# A nanobody against a DUF2202 domain-containing protein

The starting design is a 113-residue nanobody that sits with all three binding loops (CDRs) against a DUF2202 domain-containing protein from the Cyanobacteriota/Melainabacteria group. Every structure and binding outcome here is predicted, not measured.

Target: MSLKHLSLTLLLGGAVFSPFWLAASAAPLNPPPKAVSLSHLAETEKLAYDLYVHLGQQWNHPVFLQIQTAERRHLQGLRSLLNQRQLFDPTQALANGQFSEKEIQTLYQKLKAKGELSLQKSLEVGLEIEELDILDLKQWQSQTQDPAEVQTAEHLIQASGRHLQAFYRALAASGGTYQPQYLSETEFQKFLSSAHSQHGRGHHF

Starting design: DVQLQASGGGSVQAGGSLRLSCVASQNISSFRVLGWYRQVPGSQRERVALISTDGIDYAGSVEGRFTISRDNAKNSIYLQMNNLKPEDSAVYYCRAFNYRDYWGQGTQVTVSS

Numbering is sequential along each chain and follows no antibody scheme. CDR1 lies beside the target loop around Lys34, and its Arg32 forms a salt bridge with target Asp136. CDR2 meets target Leu135 and the stretch from Leu183 to Glu187. In CDR3, Phe97 rests on target Leu132 and Tyr182, while Tyr99 nestles among helices and hydrogen-bonds to target Asp136.

Each trial makes replacements in the template, the best binder so far.

## CDR1 and CDR2 along the target loops

Problem 1. What does Ser29Trp + Ile56Ser, in CDR1 and CDR2, do to the starting design?

Solution. Predicted binding is essentially unchanged, and the template stays. Position 29 trades a backbone hydrogen bond with target Lys34 for packing on Pro31, which binder Arg70 releases. Ser56 loses isoleucine's contact with target Asn30, while binder Asp57 gains a hydrogen bond to the target's Glu185 backbone. Gains and losses may cancel.

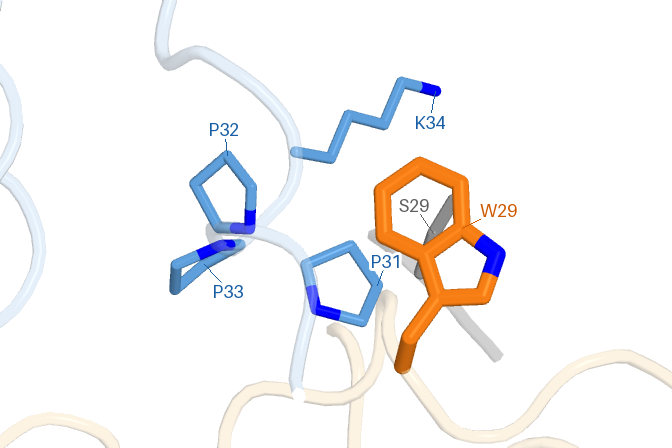
Ser29Trp beside target Pro31 to Lys34, with the old side chain gray, the new one orange and target residues blue. Dashes in these pictures mark polar contacts in a single prediction; some don't hold up in repeat predictions, and the text doesn't count them.

Problem 2. How does Asp54Lys + Phe97His, in CDR2 and CDR3, fare?

Solution. It is strongly disfavored by the calculation and dropped. Binder Asp54 hydrogen-bonds to the target's Ser184 backbone but lies near negatively charged Glu187, so lysine might seem attractive. Histidine, meanwhile, offers target Leu132 and Tyr182 a more polar ring. The variant cannot be placed reliably, leaving the cause unresolved.

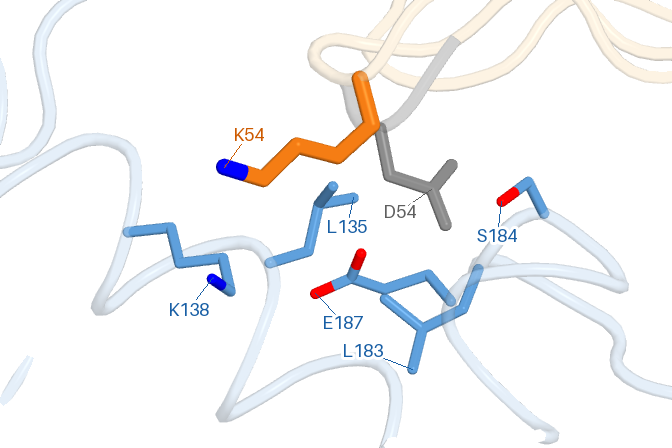
Asp54Lys with target Lys138, Ser184 and Glu187.

Problem 3. What follows from Ser52Arg + Gly55Arg in CDR2?

Solution. The pair is predicted to weaken binding greatly, so the template stands. Binder Ser52 only grazes target Leu135, Tyr182 and Ser184, and Gly55 has no lasting contact. Two long, positive side chains may be hard to accommodate here, though no dependable structure emerges to show it.

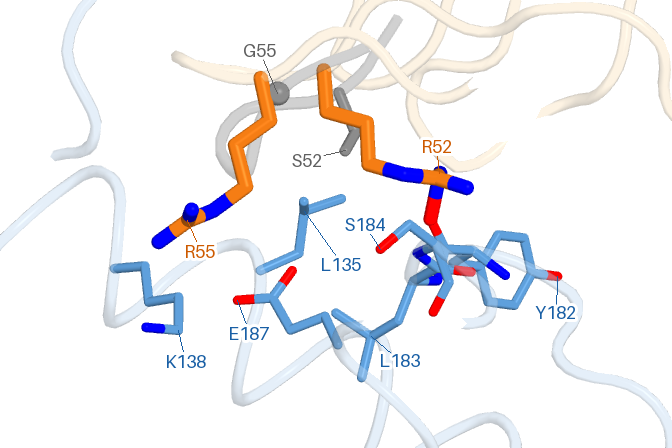
Ser52Arg + Gly55Arg with target Leu135, Tyr182, Ser184 and Glu187.

## CDR3 and the neighboring loops

Problem 4. How does Arg95Tyr + Asn98Thr in CDR3 compare with the template?

Solution. This variant is predicted to bind much more weakly and is set aside. The hydrogen bond from binder Arg95 to the target's Gln181 backbone disappears, as does Asn98's faint contact with target Glu103. The nanobody sits differently, with Tyr95 and Thr98 merely brushing target Phe88 and Ser100. Arg95 may help fix its orientation.

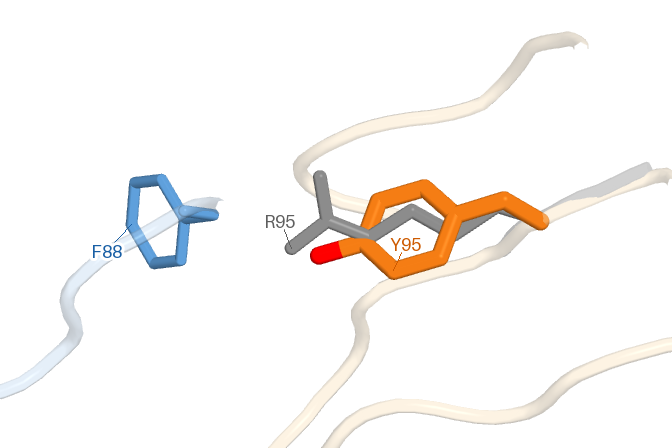
Arg95Tyr near target Phe88, with the old binder laid onto the new pose.

Problem 5. What is the effect of Ser29Tyr + Phe97Trp + Arg100Val, across CDR1 and CDR3?

Solution. Predicted binding is improved, and all three replacements enter the template. Trp97 keeps phenylalanine's target partners, Leu132 and Tyr182, with a larger ring. Val100 retains target Glu103 and adds Thr106. Tyr29 exchanges the backbone bond with target Lys34 for packing on Pro31.

Elsewhere, binder Asp57 gains a bond to the target's Glu185 backbone, while Arg70 and Tyr99 lose some packing. A better nonpolar fit in CDR3 is plausible, but no replacement is tested alone.

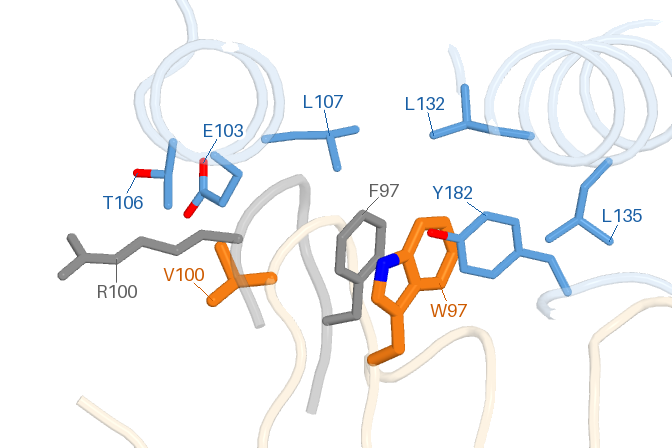
Phe97Trp + Arg100Val with target Glu103, Thr106, Leu132 and Tyr182.

Problem 6. What happens with Thr53Ala + Asp57Gln in CDR2?

Solution. The pair is predicted to impair binding severely and is not kept. In the template, Thr53 only skims target Leu135 and Gln139, whereas Asp57 lies against target Ser184 and Glu185 and hydrogen-bonds to the latter's backbone. Longer, neutral glutamine may suit that backbone poorly, but the variant's placement is too uncertain to tell.

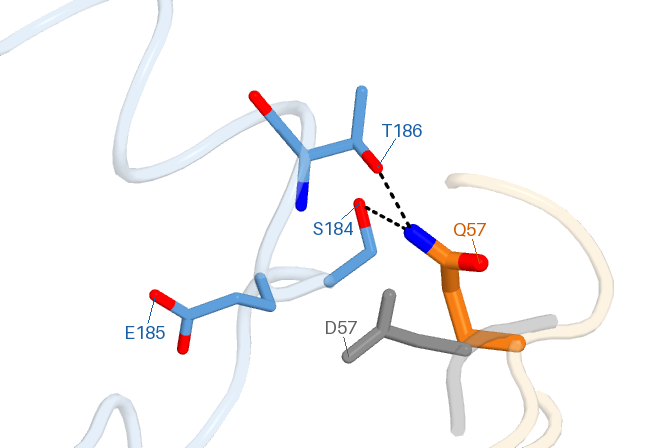
Asp57Gln with target Ser184, Glu185 and Thr186.

Problem 7. Where does Asp57Asn + Tyr99Trp, in CDR2 and CDR3, lead?

Solution. Predicted binding is sharply reduced, and the template stays. Trp99 still lies against the helices but lacks tyrosine's hydrogen bonds to target His40 and Asp136. Asn57 bonds to the target backbone at Leu183 instead of Glu185. The nanobody shifts, and its new framework contacts, including a salt bridge from Arg47 to target Glu185, apparently do not compensate.

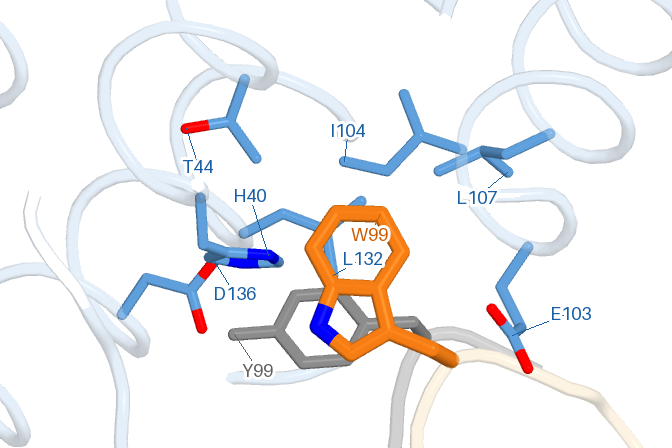
Tyr99Trp among target His40, Thr44, Leu107 and Asp136.

Problem 8. What does Tyr29Lys + Asp54His + Val100Asn, one replacement per CDR, bring?

Solution. The calculation heavily disfavors it, and it is dropped. In this template, Asp54 forms a salt bridge with target Lys138 and a hydrogen bond with Ser184; His54 only rests against target Leu135 and Lys138. Lys29 loses target Pro31, and Asn100 makes only glancing contacts. Binder Asp101 also loses its salt bridge to target Lys110, so the cost may be widely shared.

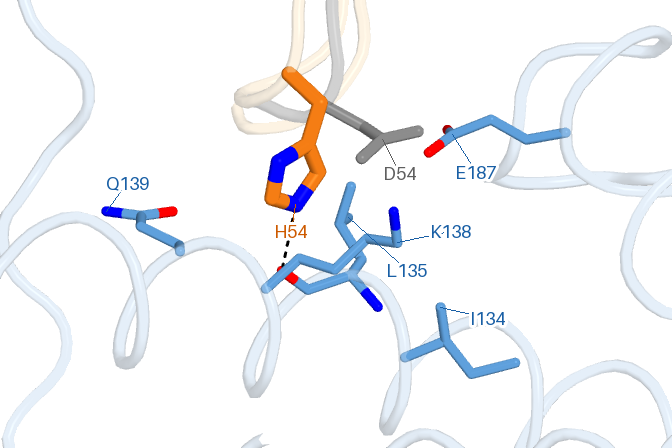
Asp54His with target Leu135, Lys138 and Glu187, the old binder laid onto the new pose.

Problem 9. How does the template respond to Trp97Tyr + Tyr99Leu in CDR3?

Solution. The variant is predicted to bind more weakly and is not adopted. Tyr97 keeps target Leu132 and Tyr182, adds Leu135 and hydrogen-bonds to Asp136. As the nanobody shifts, however, Leu99 meets target Lys34 and His40, giving up tyrosine's hydrogen bonds and most of its helical packing. That loss probably outweighs the gains.

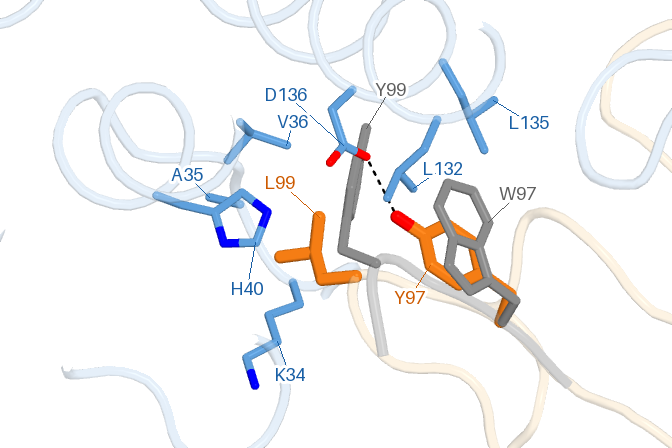
Trp97Tyr + Tyr99Leu with target Lys34, His40, Leu132 and Asp136, the old binder laid onto the new pose.

## The target helices and their rim

Problem 10. What comes of Arg32Lys + Thr53Leu, in CDR1 and CDR2?

Solution. The pair is predicted to strengthen binding and joins the template. Lys32 preserves arginine's salt bridge to target Asp136 and hydrogen bond to Gln139. Leu53 settles against target Leu135 and Gln139, which threonine hardly reaches. Binder Ser52 gains a bond to the target's Tyr182 backbone, although Asp57 nears the like charge of target Glu185. Leucine's longer nonpolar reach is a likely contributor, though it is not tested alone.

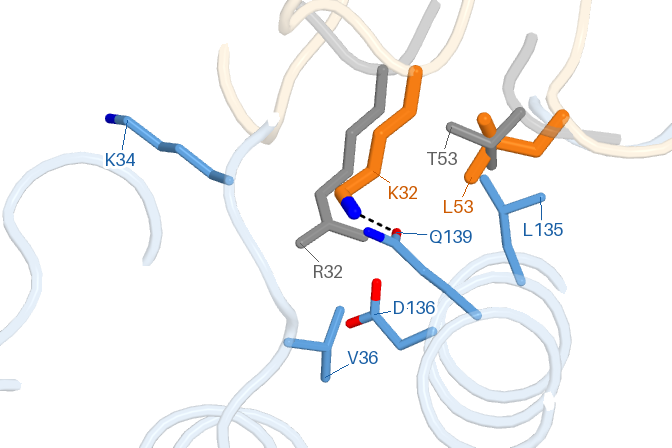
Arg32Lys + Thr53Leu with target Leu135, Asp136 and Gln139.

Problem 11. How does Tyr99Ile + Val100Lys in CDR3 turn out?

Solution. Predicted binding is greatly reduced, so the template holds. Isoleucine cannot reproduce Tyr99's hydrogen bonds to target His40 and Asp136, and lysine replaces a compact side chain lying on target Glu103 and Thr106. Without a trustworthy model of the complex, either explanation remains tentative.

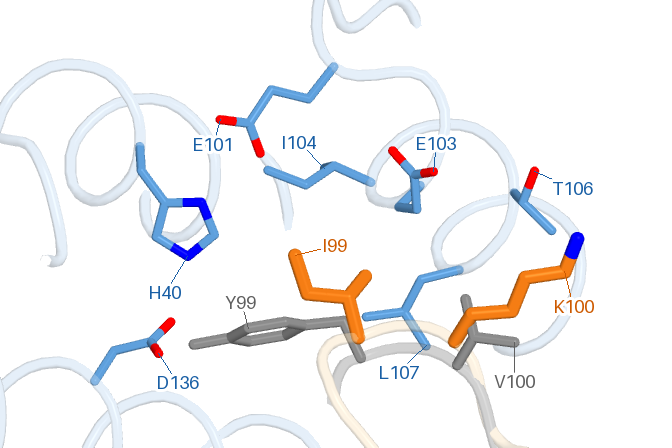
Tyr99Ile + Val100Lys with target His40, Glu103, Thr106 and Asp136.

Problem 12. What results from Gly55Ile + Asp101Glu, in CDR2 and CDR3?

Solution. This design is predicted to bind more tightly and becomes the template. Ile55 leans on target Glu187, where glycine makes no steady contact, while Glu101 gives up the salt bridge to target Lys110. Binder Asp57 adds a bond to the target's Thr186 backbone, and Tyr99 regains target Thr44 and Ile104.

Binder Asp54 loses its bond to target Ser184 but also escapes the like charge of Glu187. Added packing and reduced repulsion may together outweigh the lost polar contacts.

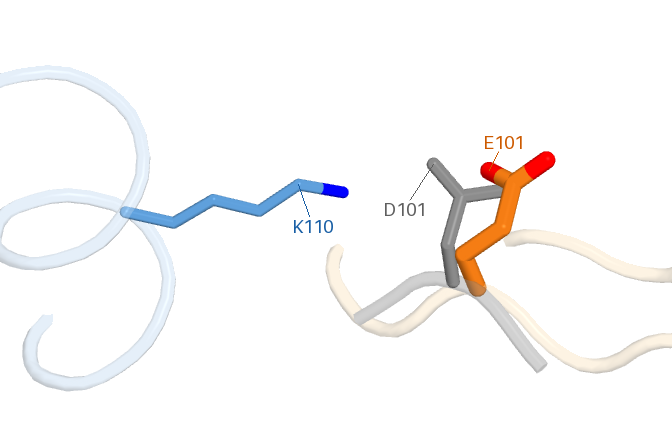
Asp101Glu beside target Lys110.

## Around target Tyr182, Leu135 and Asp136

Problem 13. How does Val33Ala + Leu50Phe + Arg95Phe, spanning all three CDRs, fare?

Solution. It is predicted to impair binding markedly and is discarded. Phe50 extends leucine's contact with target Ser184 to Tyr182 and Leu183. Yet Ala33 scarcely reaches target Tyr182, where valine rests, and Phe95 cannot make arginine's hydrogen bond to the target's Gln181 backbone. Extra aromatic surface seems a poor exchange for these contacts.

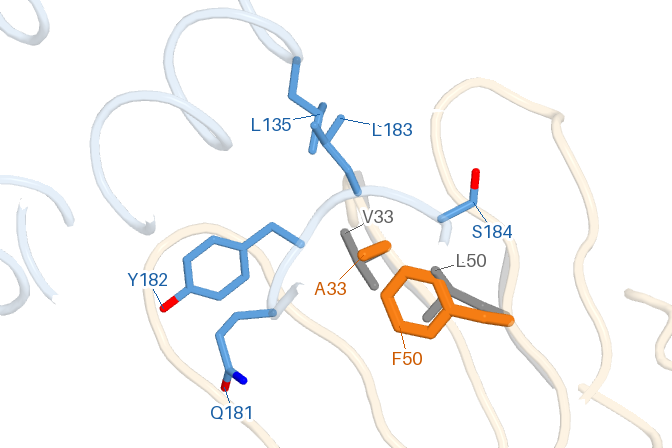
Val33Ala + Leu50Phe with target Gln181, Tyr182, Leu183 and Ser184.

Problem 14. What does Lys32Arg + Leu53Asp + Val100Leu, again one per CDR, do?

Solution. Predicted binding is about the same, and the template is retained. Arg32 keeps the salt bridge to target Asp136, while Asp53 largely withdraws from target Leu135 and Gln139. Leu100 adds target Thr106, and binder Glu101 pairs with target Lys110. These gains may offset the packing lost at binder positions 53 and 99.

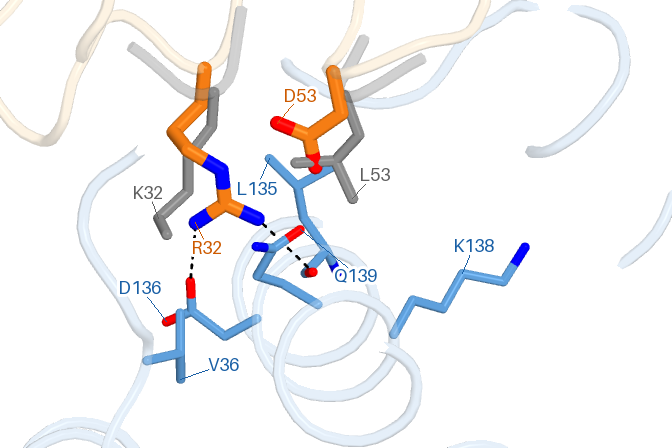
Lys32Arg + Leu53Asp with target Leu135, Asp136 and Gln139.

Problem 15. What follows from Ser30Asp + Arg95Tyr, in CDR1 and CDR3?

Solution. The pair is strongly disfavored by the calculation and left out. Binder Ser30 has no stable target contact, whereas Arg95 bonds to the target's Gln181 backbone. No reliable binding arrangement emerges. Every trial replacing Arg95 fares badly, which suggests that it matters, although other replacements always come with it.

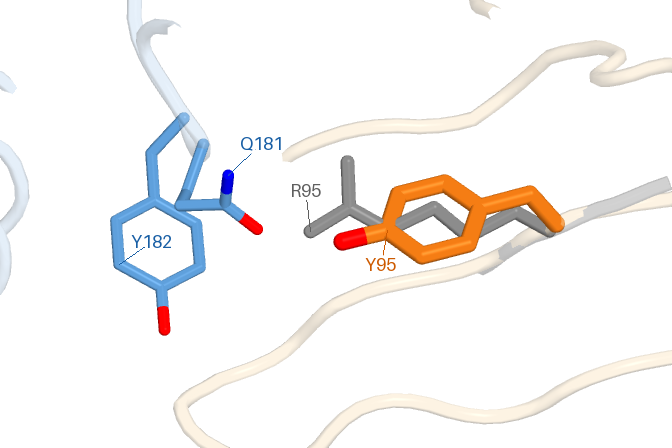
Arg95Tyr with target Gln181 and Tyr182, the variant laid onto the earlier design's pose.

Problem 16. What is the effect of Leu53Gln + Tyr99Met, in CDR2 and CDR3?

Solution. It is predicted to weaken binding, and the template stays. Gln53 keeps target Leu135 and bonds to its backbone, but loses Gln139. Met99 still contacts target His40, Leu107 and Leu132, without tyrosine's hydrogen bond to Asp136. Nonpolar packing alone appears not to match tyrosine here.

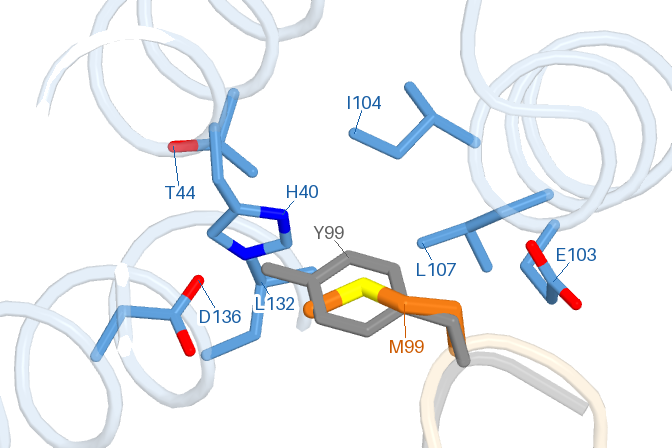
Tyr99Met among target His40, Leu107, Leu132 and Asp136.

## The whole interface

The best design comes from trial 12 and is predicted to bind far more tightly than the start. It carries Ser29Tyr + Arg32Lys + Thr53Leu + Gly55Ile + Phe97Trp + Arg100Val + Asp101Glu.

Final design: DVQLQASGGGSVQAGGSLRLSCVASQNIYSFKVLGWYRQVPGSQRERVALISLDIIDYAGSVEGRFTISRDNAKNSIYLQMNNLKPEDSAVYYCRAWNYVEYWGQGTQVTVSS

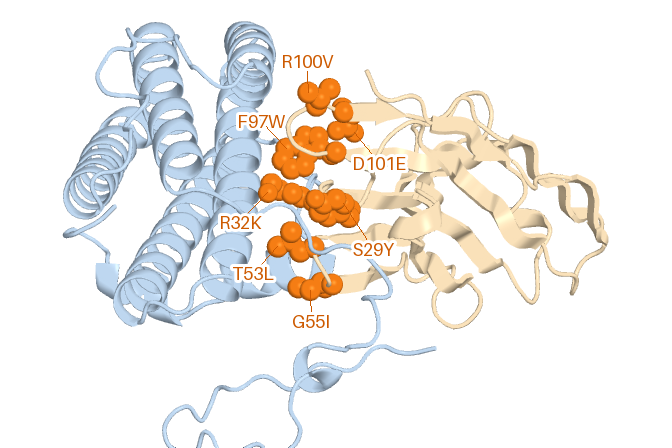
The final complex, with the target pale blue, the binder pale orange and side chains that differ from the start as orange spheres.

Against the target's helices, the predictions favor tyrosine at binder position 99, combining ring packing with a hydrogen bond to target Asp136, and lysine or arginine at 32 to pair with that same aspartate. Along the target stretch from Gln181 to Thr186, they favor binder Arg95 and Asp57 as partners for its backbone, with Val33 and a large aromatic at 97 covering target Tyr182.

Around this core, the favored designs carry nonpolar side chains at binder positions 53, 55 and 100, although aspartate at 53 is tolerated in one combination. A salt bridge to target Lys110 appears optional.

The predictions argue against replacing binder Tyr99, Arg95 or Asp57, putting lysine or histidine at 54, or placing arginines at both 52 and 55. Because every trial combines replacements, each of these preferences is an inference.